# A helical minibinder against serine/arginine-rich splicing factor 11-like

This site posed a problem of mixed chemistry. Two helices presented a largely hydrophobic surface, while the adjoining strand and loop offered backbone groups, a threonine hydroxyl and an aspartate. A binder had to cover the greasy surface without stripping water from the polar groups and leaving them unpaired.

The target was serine/arginine-rich splicing factor 11-like from Cyprininae, possibly a single domain of it: MTSSTNVIQVTNVSPSSTAEQMRTLFGFIGTIDELRLFPPDDSPLPVTSRVCFVKFHEPESVGVSQHLTNTVFVDRALIVVPFAEDRPTCFPAVNCYPLSCVSI

The starting design was a 63-residue minibinder: SIKDILRELRILIKTYIVIININRETAEKASGERKRRILAAIEVAKKRLKKYKKEYKKYKKLQ

The two are predicted to dock like this:
Amino acid sequence: MTSSTNVIQVTNVSPSSTAEQMRTLFGFIGTIDELRLFPPDDSPLPVTSRVCFVKFHEPESVGVSQHLTNTVFVDRALIVVPFAEDRPTCFPAVNCYPLSCVSI
Amino acid sequence: SIKDILRELRILIKTYIVIININRETAEKASGERKRRILAAIEVAKKRLKKYKKEYKKYKKLQ
Repeated sequence: MTSSTNVIQVTNVSPSSTAEQMRTLFGFIGTIDELRLFPPDDSPLPVTSRVCFVKFHEPESVGVSQHLTNTVFVDRALIVVPFAEDRPTCFPAVNCYPLSCVSI
Repeated sequence: SIKDILRELRILIKTYIVIININRETAEKASGERKRRILAAIEVAKKRLKKYKKEYKKYKKLQ
């Protein structure tokens, strides 16, 4: 429990997936403190895949969510990994993750 | 603990049900090879769901 991250990175997300769909899915796994989907739903550019970051309230949700790796969601298999840079408290410094870099 | 295992299995069962439903909606709008791939993926997800349900029943009896 200690030293664990509360954030997952979800890659290979379908360009047809919406932030609302991702929130619904991962909301069954745990309480979501923050969720970001890149590029956003309304991006005008052609998108081949998306990346989603989910911060859970409970760190044990990170382990449960990893069971979704290689599970097809919408039209392609998700890859779910824990996301931490260099310290477990990186959450208060949102700038450590792409979530803060692309926030508009 | 057995209680932790049961809790995680309940979460996974609910999660896979949601995945199957969303994938069915996508398959309804798809055609050709994409539809076939999504339908095949739904069958894989159903097998995983059955496995989790079976594991849940097993651990529930041990409690």

All structures and outcomes described here came from computation, and none was measured in an experiment.

In the starting model, the binder's first helix laid Ile11, Leu12, Thr15, Val18 and Ile19 across the target's helices. Binder Tyr16 and Asn23 hydrogen-bonded to the strand region, which the second helix also met through Ile38, Ala41 and Arg48. Each step below mutated the parent, meaning the best design up to that point, and was compared with it.

## The helical face and the neighbouring strand

The first step changed binder Arg7 to Leu and Ile11 to Leu, and predicted affinity was lower. Arg7 had only grazed target Glu60, and its replacement found no lasting partner. Ile11 had rested against target Ile29, whereas Leu11 met Val64 instead. New contacts from binder Glu8 to target His67 and from binder Thr15 to target Leu25 did not make up the difference. Isoleucine's branching may have suited this spot better, though the two mutations were not separated.

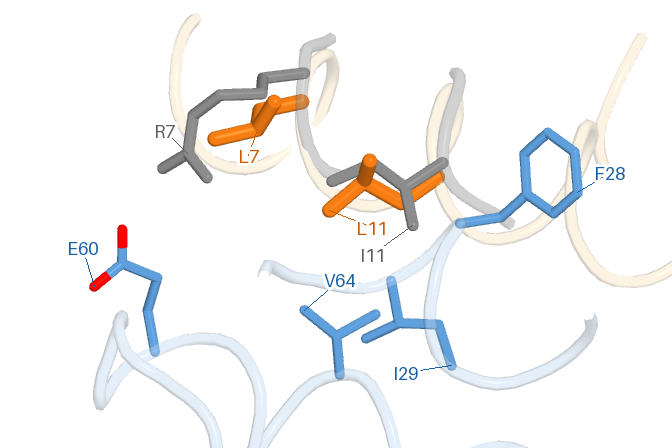
Binder Ile11 to Leu and Arg7 to Leu near target Phe28, Ile29, Glu60 and Val64, with old side chains gray, new ones orange and target residues blue. In every panel, a dashed line is a polar contact in that particular model; a bond that most other predictions lack is treated as absent in the text.

Mutating binder Thr26 to Glu and Ala41 to Arg gave a far lower predicted affinity. The original small residues had lain against target Val74 and Val72, respectively. The variant could not be placed reliably, so its contacts were unknown, but long, charged side chains were plausibly a poor match for these valines.

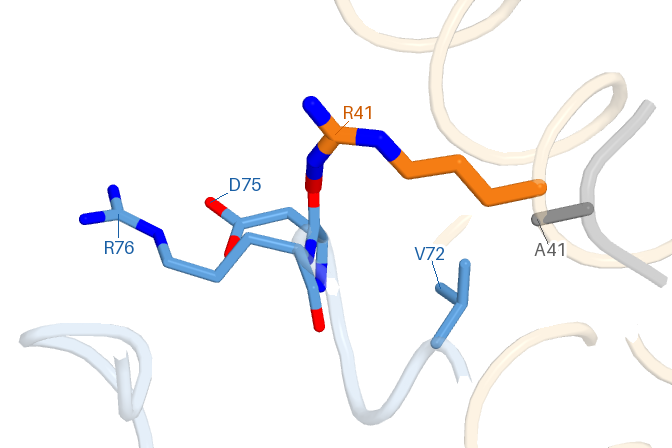
Binder Ala41 to Arg beside target Val72, Asp75 and Arg76.

With binder Tyr16 to Thr and Ile38 to His, predicted affinity fell below the parent's. Tyr16 had covered target Leu68 and Thr71 and hydrogen-bonded to the latter, while the shorter threonine kept no stable contact. Position 38 moved from target Asp75 to Val74. The whole binder also shifted, rearranging its contacts with target Phe28, Ile29, Val64 and His67, so the loss could not be assigned to any one interaction.

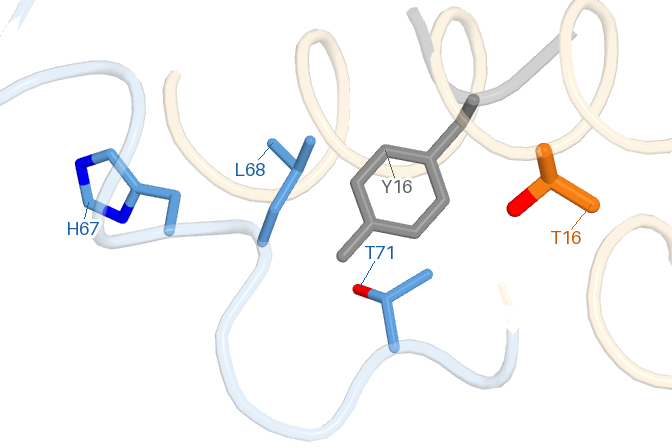
Binder Tyr16 to Thr with target His67, Leu68 and Thr71.

## Around target Phe73

Next came binder Ile22 to Met and Ala41 to Gly, for which predicted affinity was higher. Met22 kept isoleucine's contact with target Phe73, while Gly41 only brushed target Val72, where alanine had packed. Elsewhere, binder Lys14 reached target Phe28, binder Ile19 reached target Leu68, and binder Arg48 gained a hydrogen bond to the backbone of target Thr69. A more flexible side chain at 22, less bulk at 41, or both may have let the helices settle more favorably. This variant became the parent.

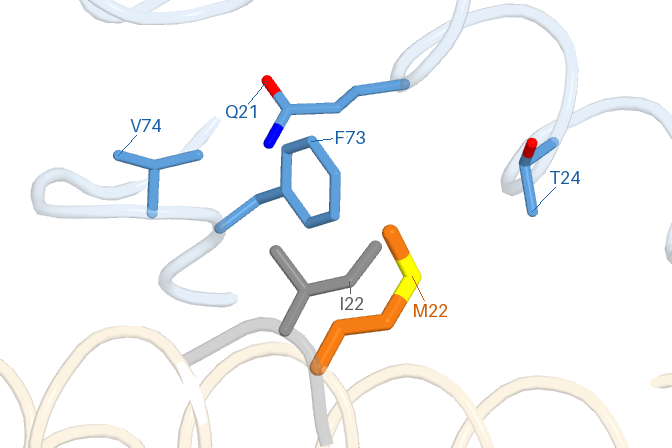
Binder Ile22 to Met among target Gln21, Thr24, Phe73 and Val74.

Binder Tyr16 to Leu and Met22 to Gln left predicted affinity about the same. Gln22 still lay against target Phe73, suggesting that a neutral polar chain could serve there. Leu16 gave up tyrosine's hydrogen bonds to target Thr71 and the His67 backbone. Bonds from binder Arg48 to target Thr69 and from binder Tyr52 to target His67 also went. New packing of binder Ile19 on target Phe73 and binder Asn23 on target Val72 may have compensated. The parent was retained.

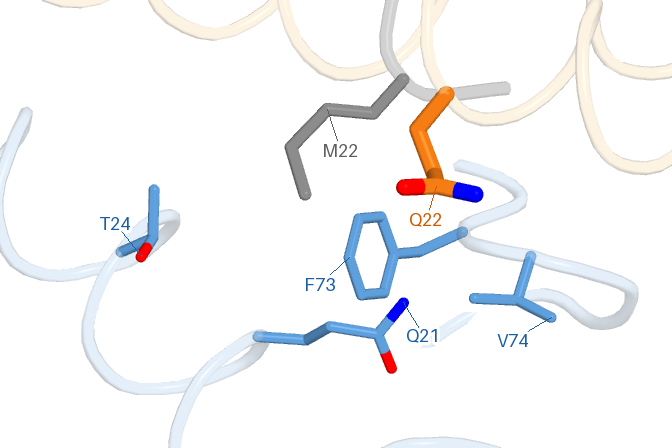
Binder Met22 to Gln with target Gln21, Thr24, Phe73 and Val74.

The step combining binder Met22 to Trp with Asn23 to Ile lowered predicted affinity sharply. Tryptophan spread beyond target Phe73 onto Thr24 and Leu25. Isoleucine, however, could not reproduce asparagine's hydrogen bonds to the backbone of target Val72 and Val74, and hardly reached Val72. Binder Thr15 also came away from target Leu68, and binder Arg34 stopped packing against target Asp75. Unpaired backbone groups were a plausible cost, although the bulky ring could have contributed too.

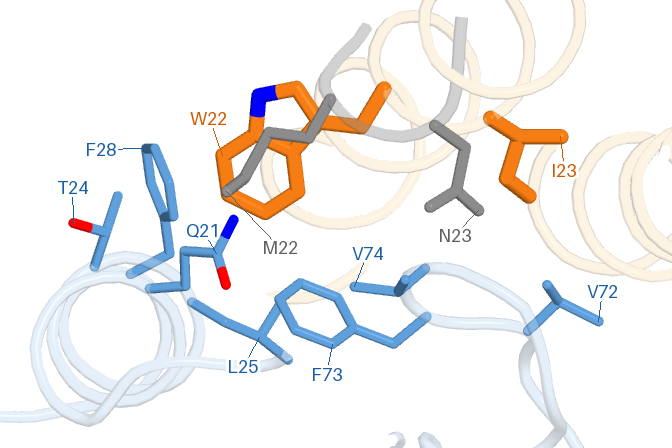
Binder Met22 to Trp and Asn23 to Ile near target Thr24, Leu25, Val72, Phe73 and Val74.

## The target backbone from His67 to Val74

When binder Asn23 to Phe was paired with Arg48 to Leu, predicted affinity was much lower. In the parent, Asn23 had bonded to the backbone of target Val72 and Val74, and Arg48 to target Thr71 and the backbone of His67 and Thr69. Neither new side chain could form such bonds, and no dependable binding arrangement emerged. The binder had probably lost its polar hold on both ends of this stretch.

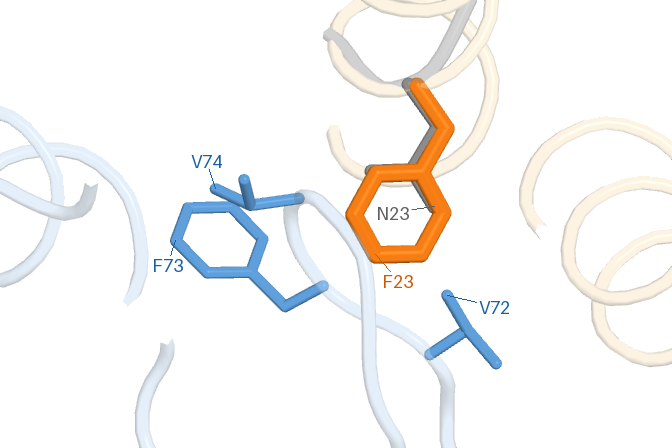
Binder Asn23 to Phe, with the variant laid onto the parent's pose, beside target Val72, Phe73 and Val74.

Binder Leu12 to Arg, together with Arg48 to Leu, also brought a large drop in predicted affinity. The model left the binder's position uncertain. Leu12 had sat against target Val64 and His67, so this pair put a charge at a largely nonpolar contact and a hydrocarbon at a hydrogen-bonding one. Arg48 to Leu was shared with the previous step, which cast suspicion on it without isolating it.

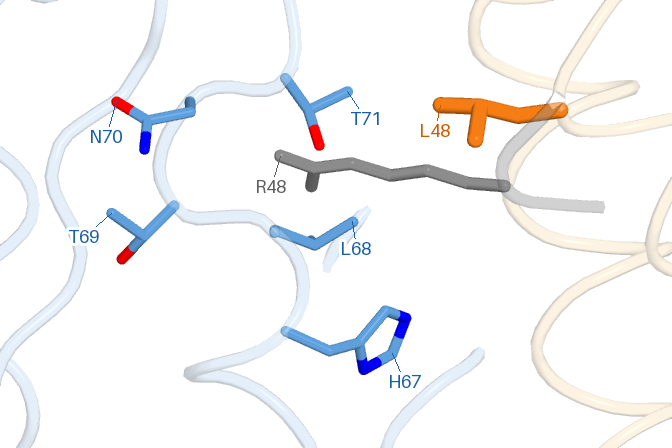
Binder Arg48 to Leu along target His67, Leu68, Thr69, Asn70 and Thr71.

After binder Glu8 to Ala and Asn23 to Asp, predicted affinity stood far below the parent's, and the complex could not be modelled with confidence. Glu8 had leaned on target Val64, which alanine might not reach. Aspartate kept asparagine's shape but exchanged a hydrogen-bond donor for a negative charge beside the target backbone. Whether one mutation or their combination was responsible remained unclear.

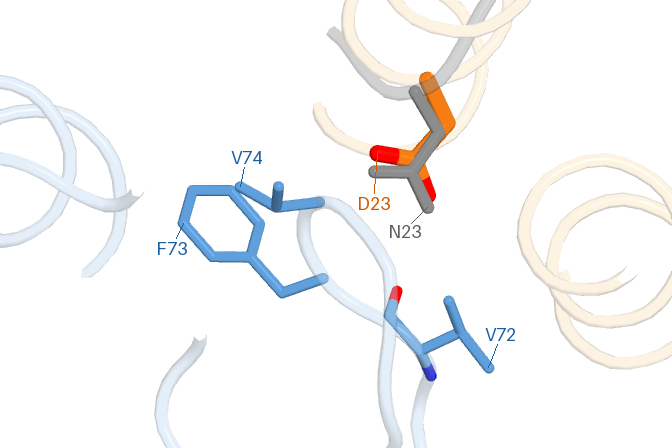
Binder Asn23 to Asp, with the variant superimposed on the parent's pose, near target Val72, Phe73 and Val74.

## The strand end and the loop at target Asp75

Changing binder Met22 to Glu and Tyr52 to Lys made predicted affinity much lower. Met22 had contacted target Phe73 and Tyr52 had hydrogen-bonded to target His67, but neither replacement held on to the target. The binder shifted, and its Tyr16 lost the bond to target Thr71. Since glutamine had been tolerated at 22, the negative charge was a reasonable suspect, though Lys52 may have shared the blame.

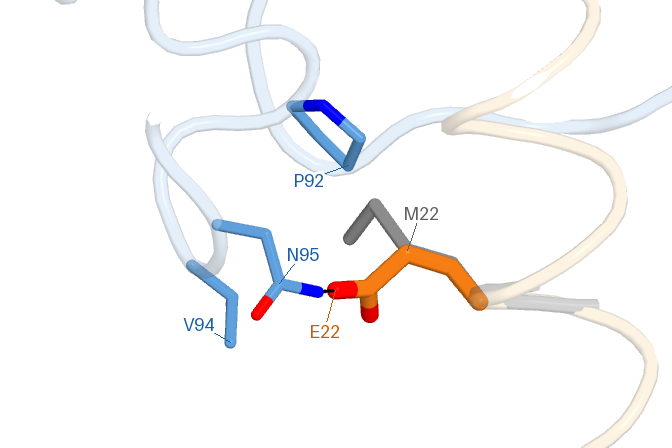
Binder Met22 to Glu, with the parent laid onto the variant's pose, near target Pro92, Val94 and Asn95.

For binder Ile38 to Leu with Gly41 to Val, predicted affinity was far lower. Val41 packed against target Val72 more than glycine had, but Leu38 left target Asp75 and only skimmed Val74. Binder Arg34 lost its packing and salt bridge with Asp75, and binder Ile19 lost target Leu68. Valine may have acted as a wedge, gaining a local contact at the expense of others. That reading fitted the earlier results with arginine and glycine at 41, although the position was never changed alone.

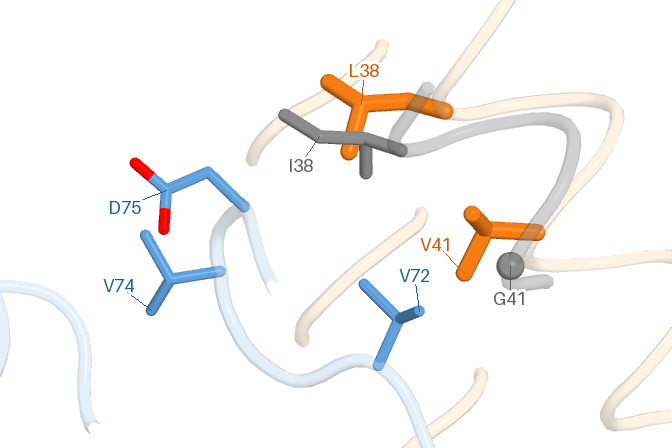
Binder Ile38 to Leu and Gly41 to Val facing target Val72, Val74 and Asp75.

Binder Asn23 to Trp and Arg34 to His sent predicted affinity steeply lower, with no trustworthy placement of the binder. A large indole replaced the compact amide that had bonded to the target backbone. Histidine, shorter than arginine and mostly neutral, was unlikely to preserve the salt bridge to target Asp75. Either change could have mattered.

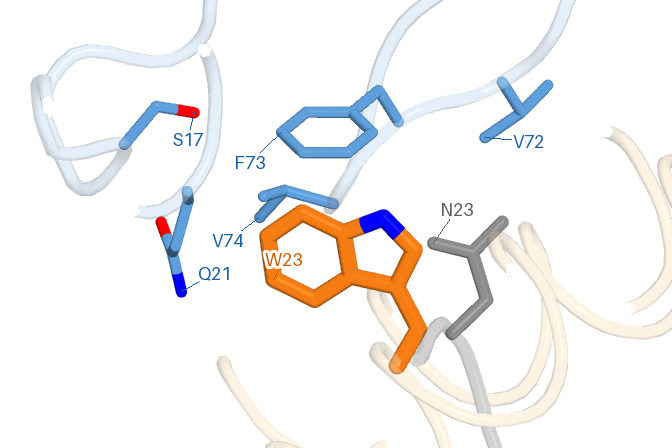
Binder Asn23 to Trp with target Ser17, Gln21, Val72, Phe73 and Val74.

The variant carrying binder Asn23 to Tyr and Thr26 to Ser had a much lower predicted affinity, and its binding geometry was unresolved. Serine removed only a methyl group from the residue touching target Val74, so tyrosine seemed the likelier cause. Every variant with a large or hydrophobic residue at 23 had fared badly, consistent with a need for a small polar group against the target backbone.

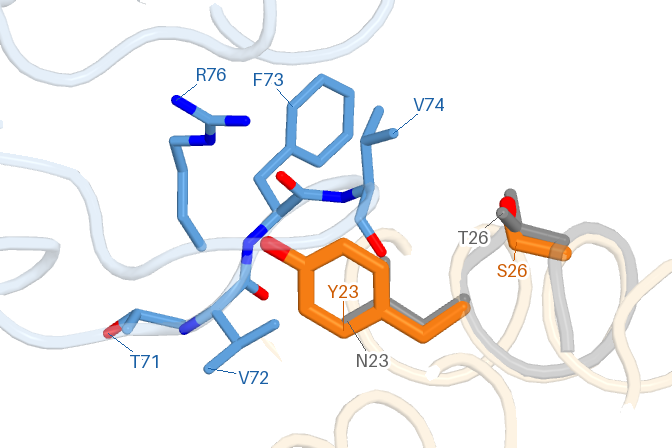
Binder Asn23 to Tyr and Thr26 to Ser, with the variant laid onto the parent's pose, near target Thr71, Val72, Phe73, Val74 and Arg76.

## Target Phe28, Val64 and their surroundings

Mutating binder Glu8 to Trp and Val18 to Ile lowered predicted affinity. Trp8 kept the contact with target Val64 and added Glu60, while Ile18 met target Phe28 as valine had. Binder Lys14 lost its contact with Phe28. Beyond that loss, the contacts did little to explain the result.

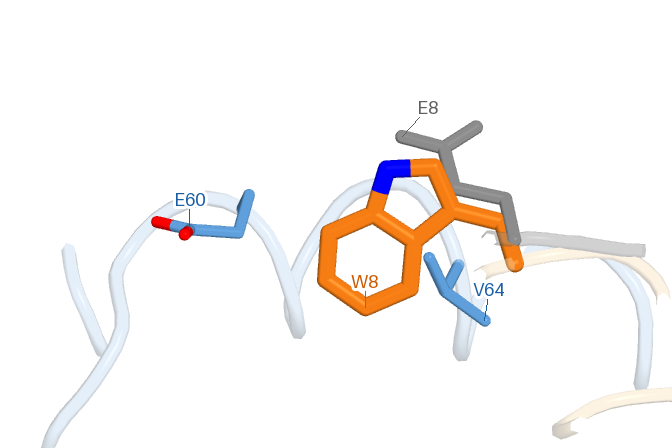
Binder Glu8 to Trp beside target Glu60 and Val64.

With binder Lys14 to Arg and Val18 to Phe, predicted affinity came out higher. Arg14 stayed against target Phe28, as lysine had. Val18 had touched only Phe28, but Phe18 also reached target Thr24, Leu25 and Phe73, linking the helical face to the strand. An aromatic ring filling this mostly hydrophobic patch was the likeliest explanation, though a contribution from Arg14 could not be excluded. Both mutations were carried into the new parent.

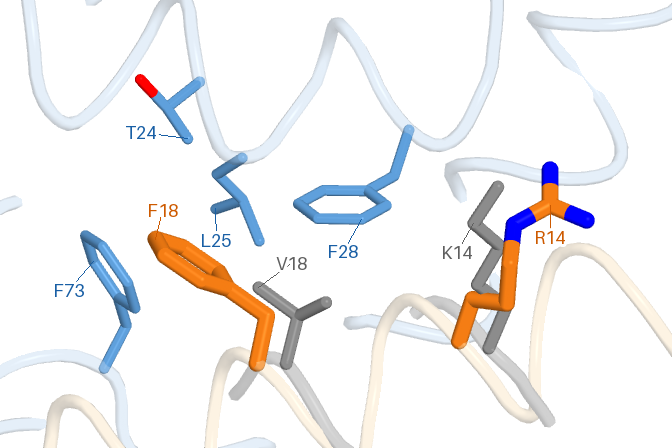
Binder Val18 to Phe and Lys14 to Arg with target Thr24, Leu25, Phe28 and Phe73.

Binder Leu12 to Met and Asn23 to Asp produced essentially no change in predicted affinity. Met12 kept target His67 but lost Val64. Asp23 lay against target Val72 and Phe73 and retained the backbone hydrogen bond to Val74, though not to Val72. Binder Arg48 lost its bonds to the target backbone, and binder Tyr52 its bond to target His67. Aspartate was thus tolerated here, so its earlier poor showing may have depended on Glu8 to Ala or on the older parent. Neither mutation was kept.

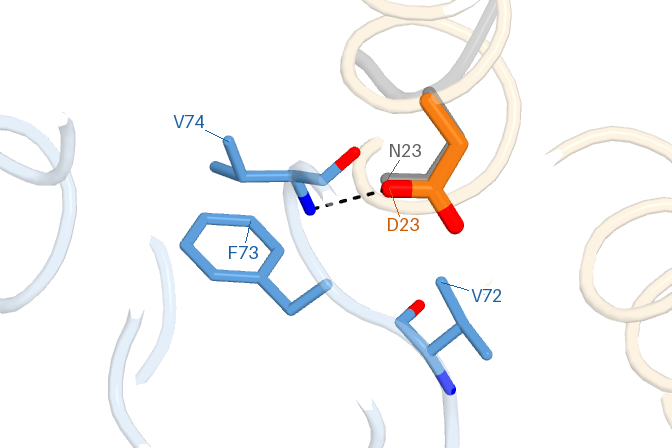
Binder Asn23 to Asp against target Val72, Phe73 and Val74.

## The interface as a whole

The best design carried Lys14 to Arg, Val18 to Phe, Ile22 to Met and Ala41 to Gly, and its predicted affinity was far higher than that of the starting design. Its interface was modelled with confidence.

Its sequence was: SIKDILRELRILIRTYIFIINMNRETAEKASGERKRRILAGIEVAKKRLKKYKKEYKKYKKLQ

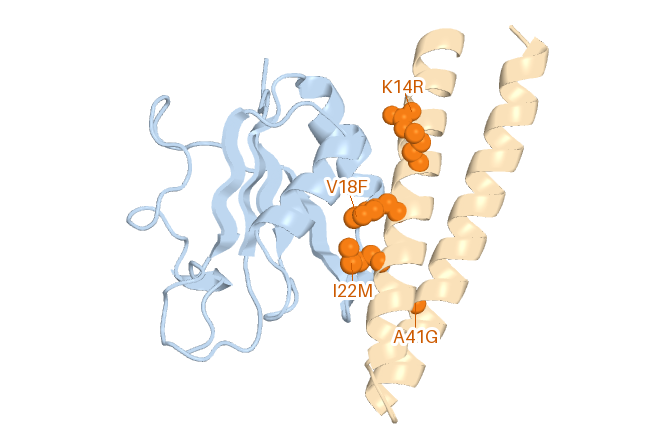
The final complex, with the target pale blue, the binder pale orange and side chains that differ from the start shown as orange spheres.

The predictions favored a largely hydrophobic stripe along the binder's first helix. Ile11, Leu12, Thr15 and Ile19 covered target Leu25, Ile29, Val64 and Leu68. An aromatic ring at binder position 18 spanned target Phe28 and Phe73, flanked by binder Arg14 and a flexible, uncharged side chain at 22.

Along the strand and loop, they favored a compact hydrogen-bonding residue at binder position 23, arginine at 48 within reach of target Thr71, arginine at 34 opposite target Asp75, and minimal bulk at binder position 41. The hydrogen bonds from binder Tyr16 and Tyr52 appeared replaceable when packing was gained elsewhere.

Because mutations always came in pairs, these preferences remained inferences. The predictions argued most strongly against large or hydrophobic residues at binder position 23, leucine at 48, anything larger than alanine at 41, and new charges at the packing positions 12, 22 and 26.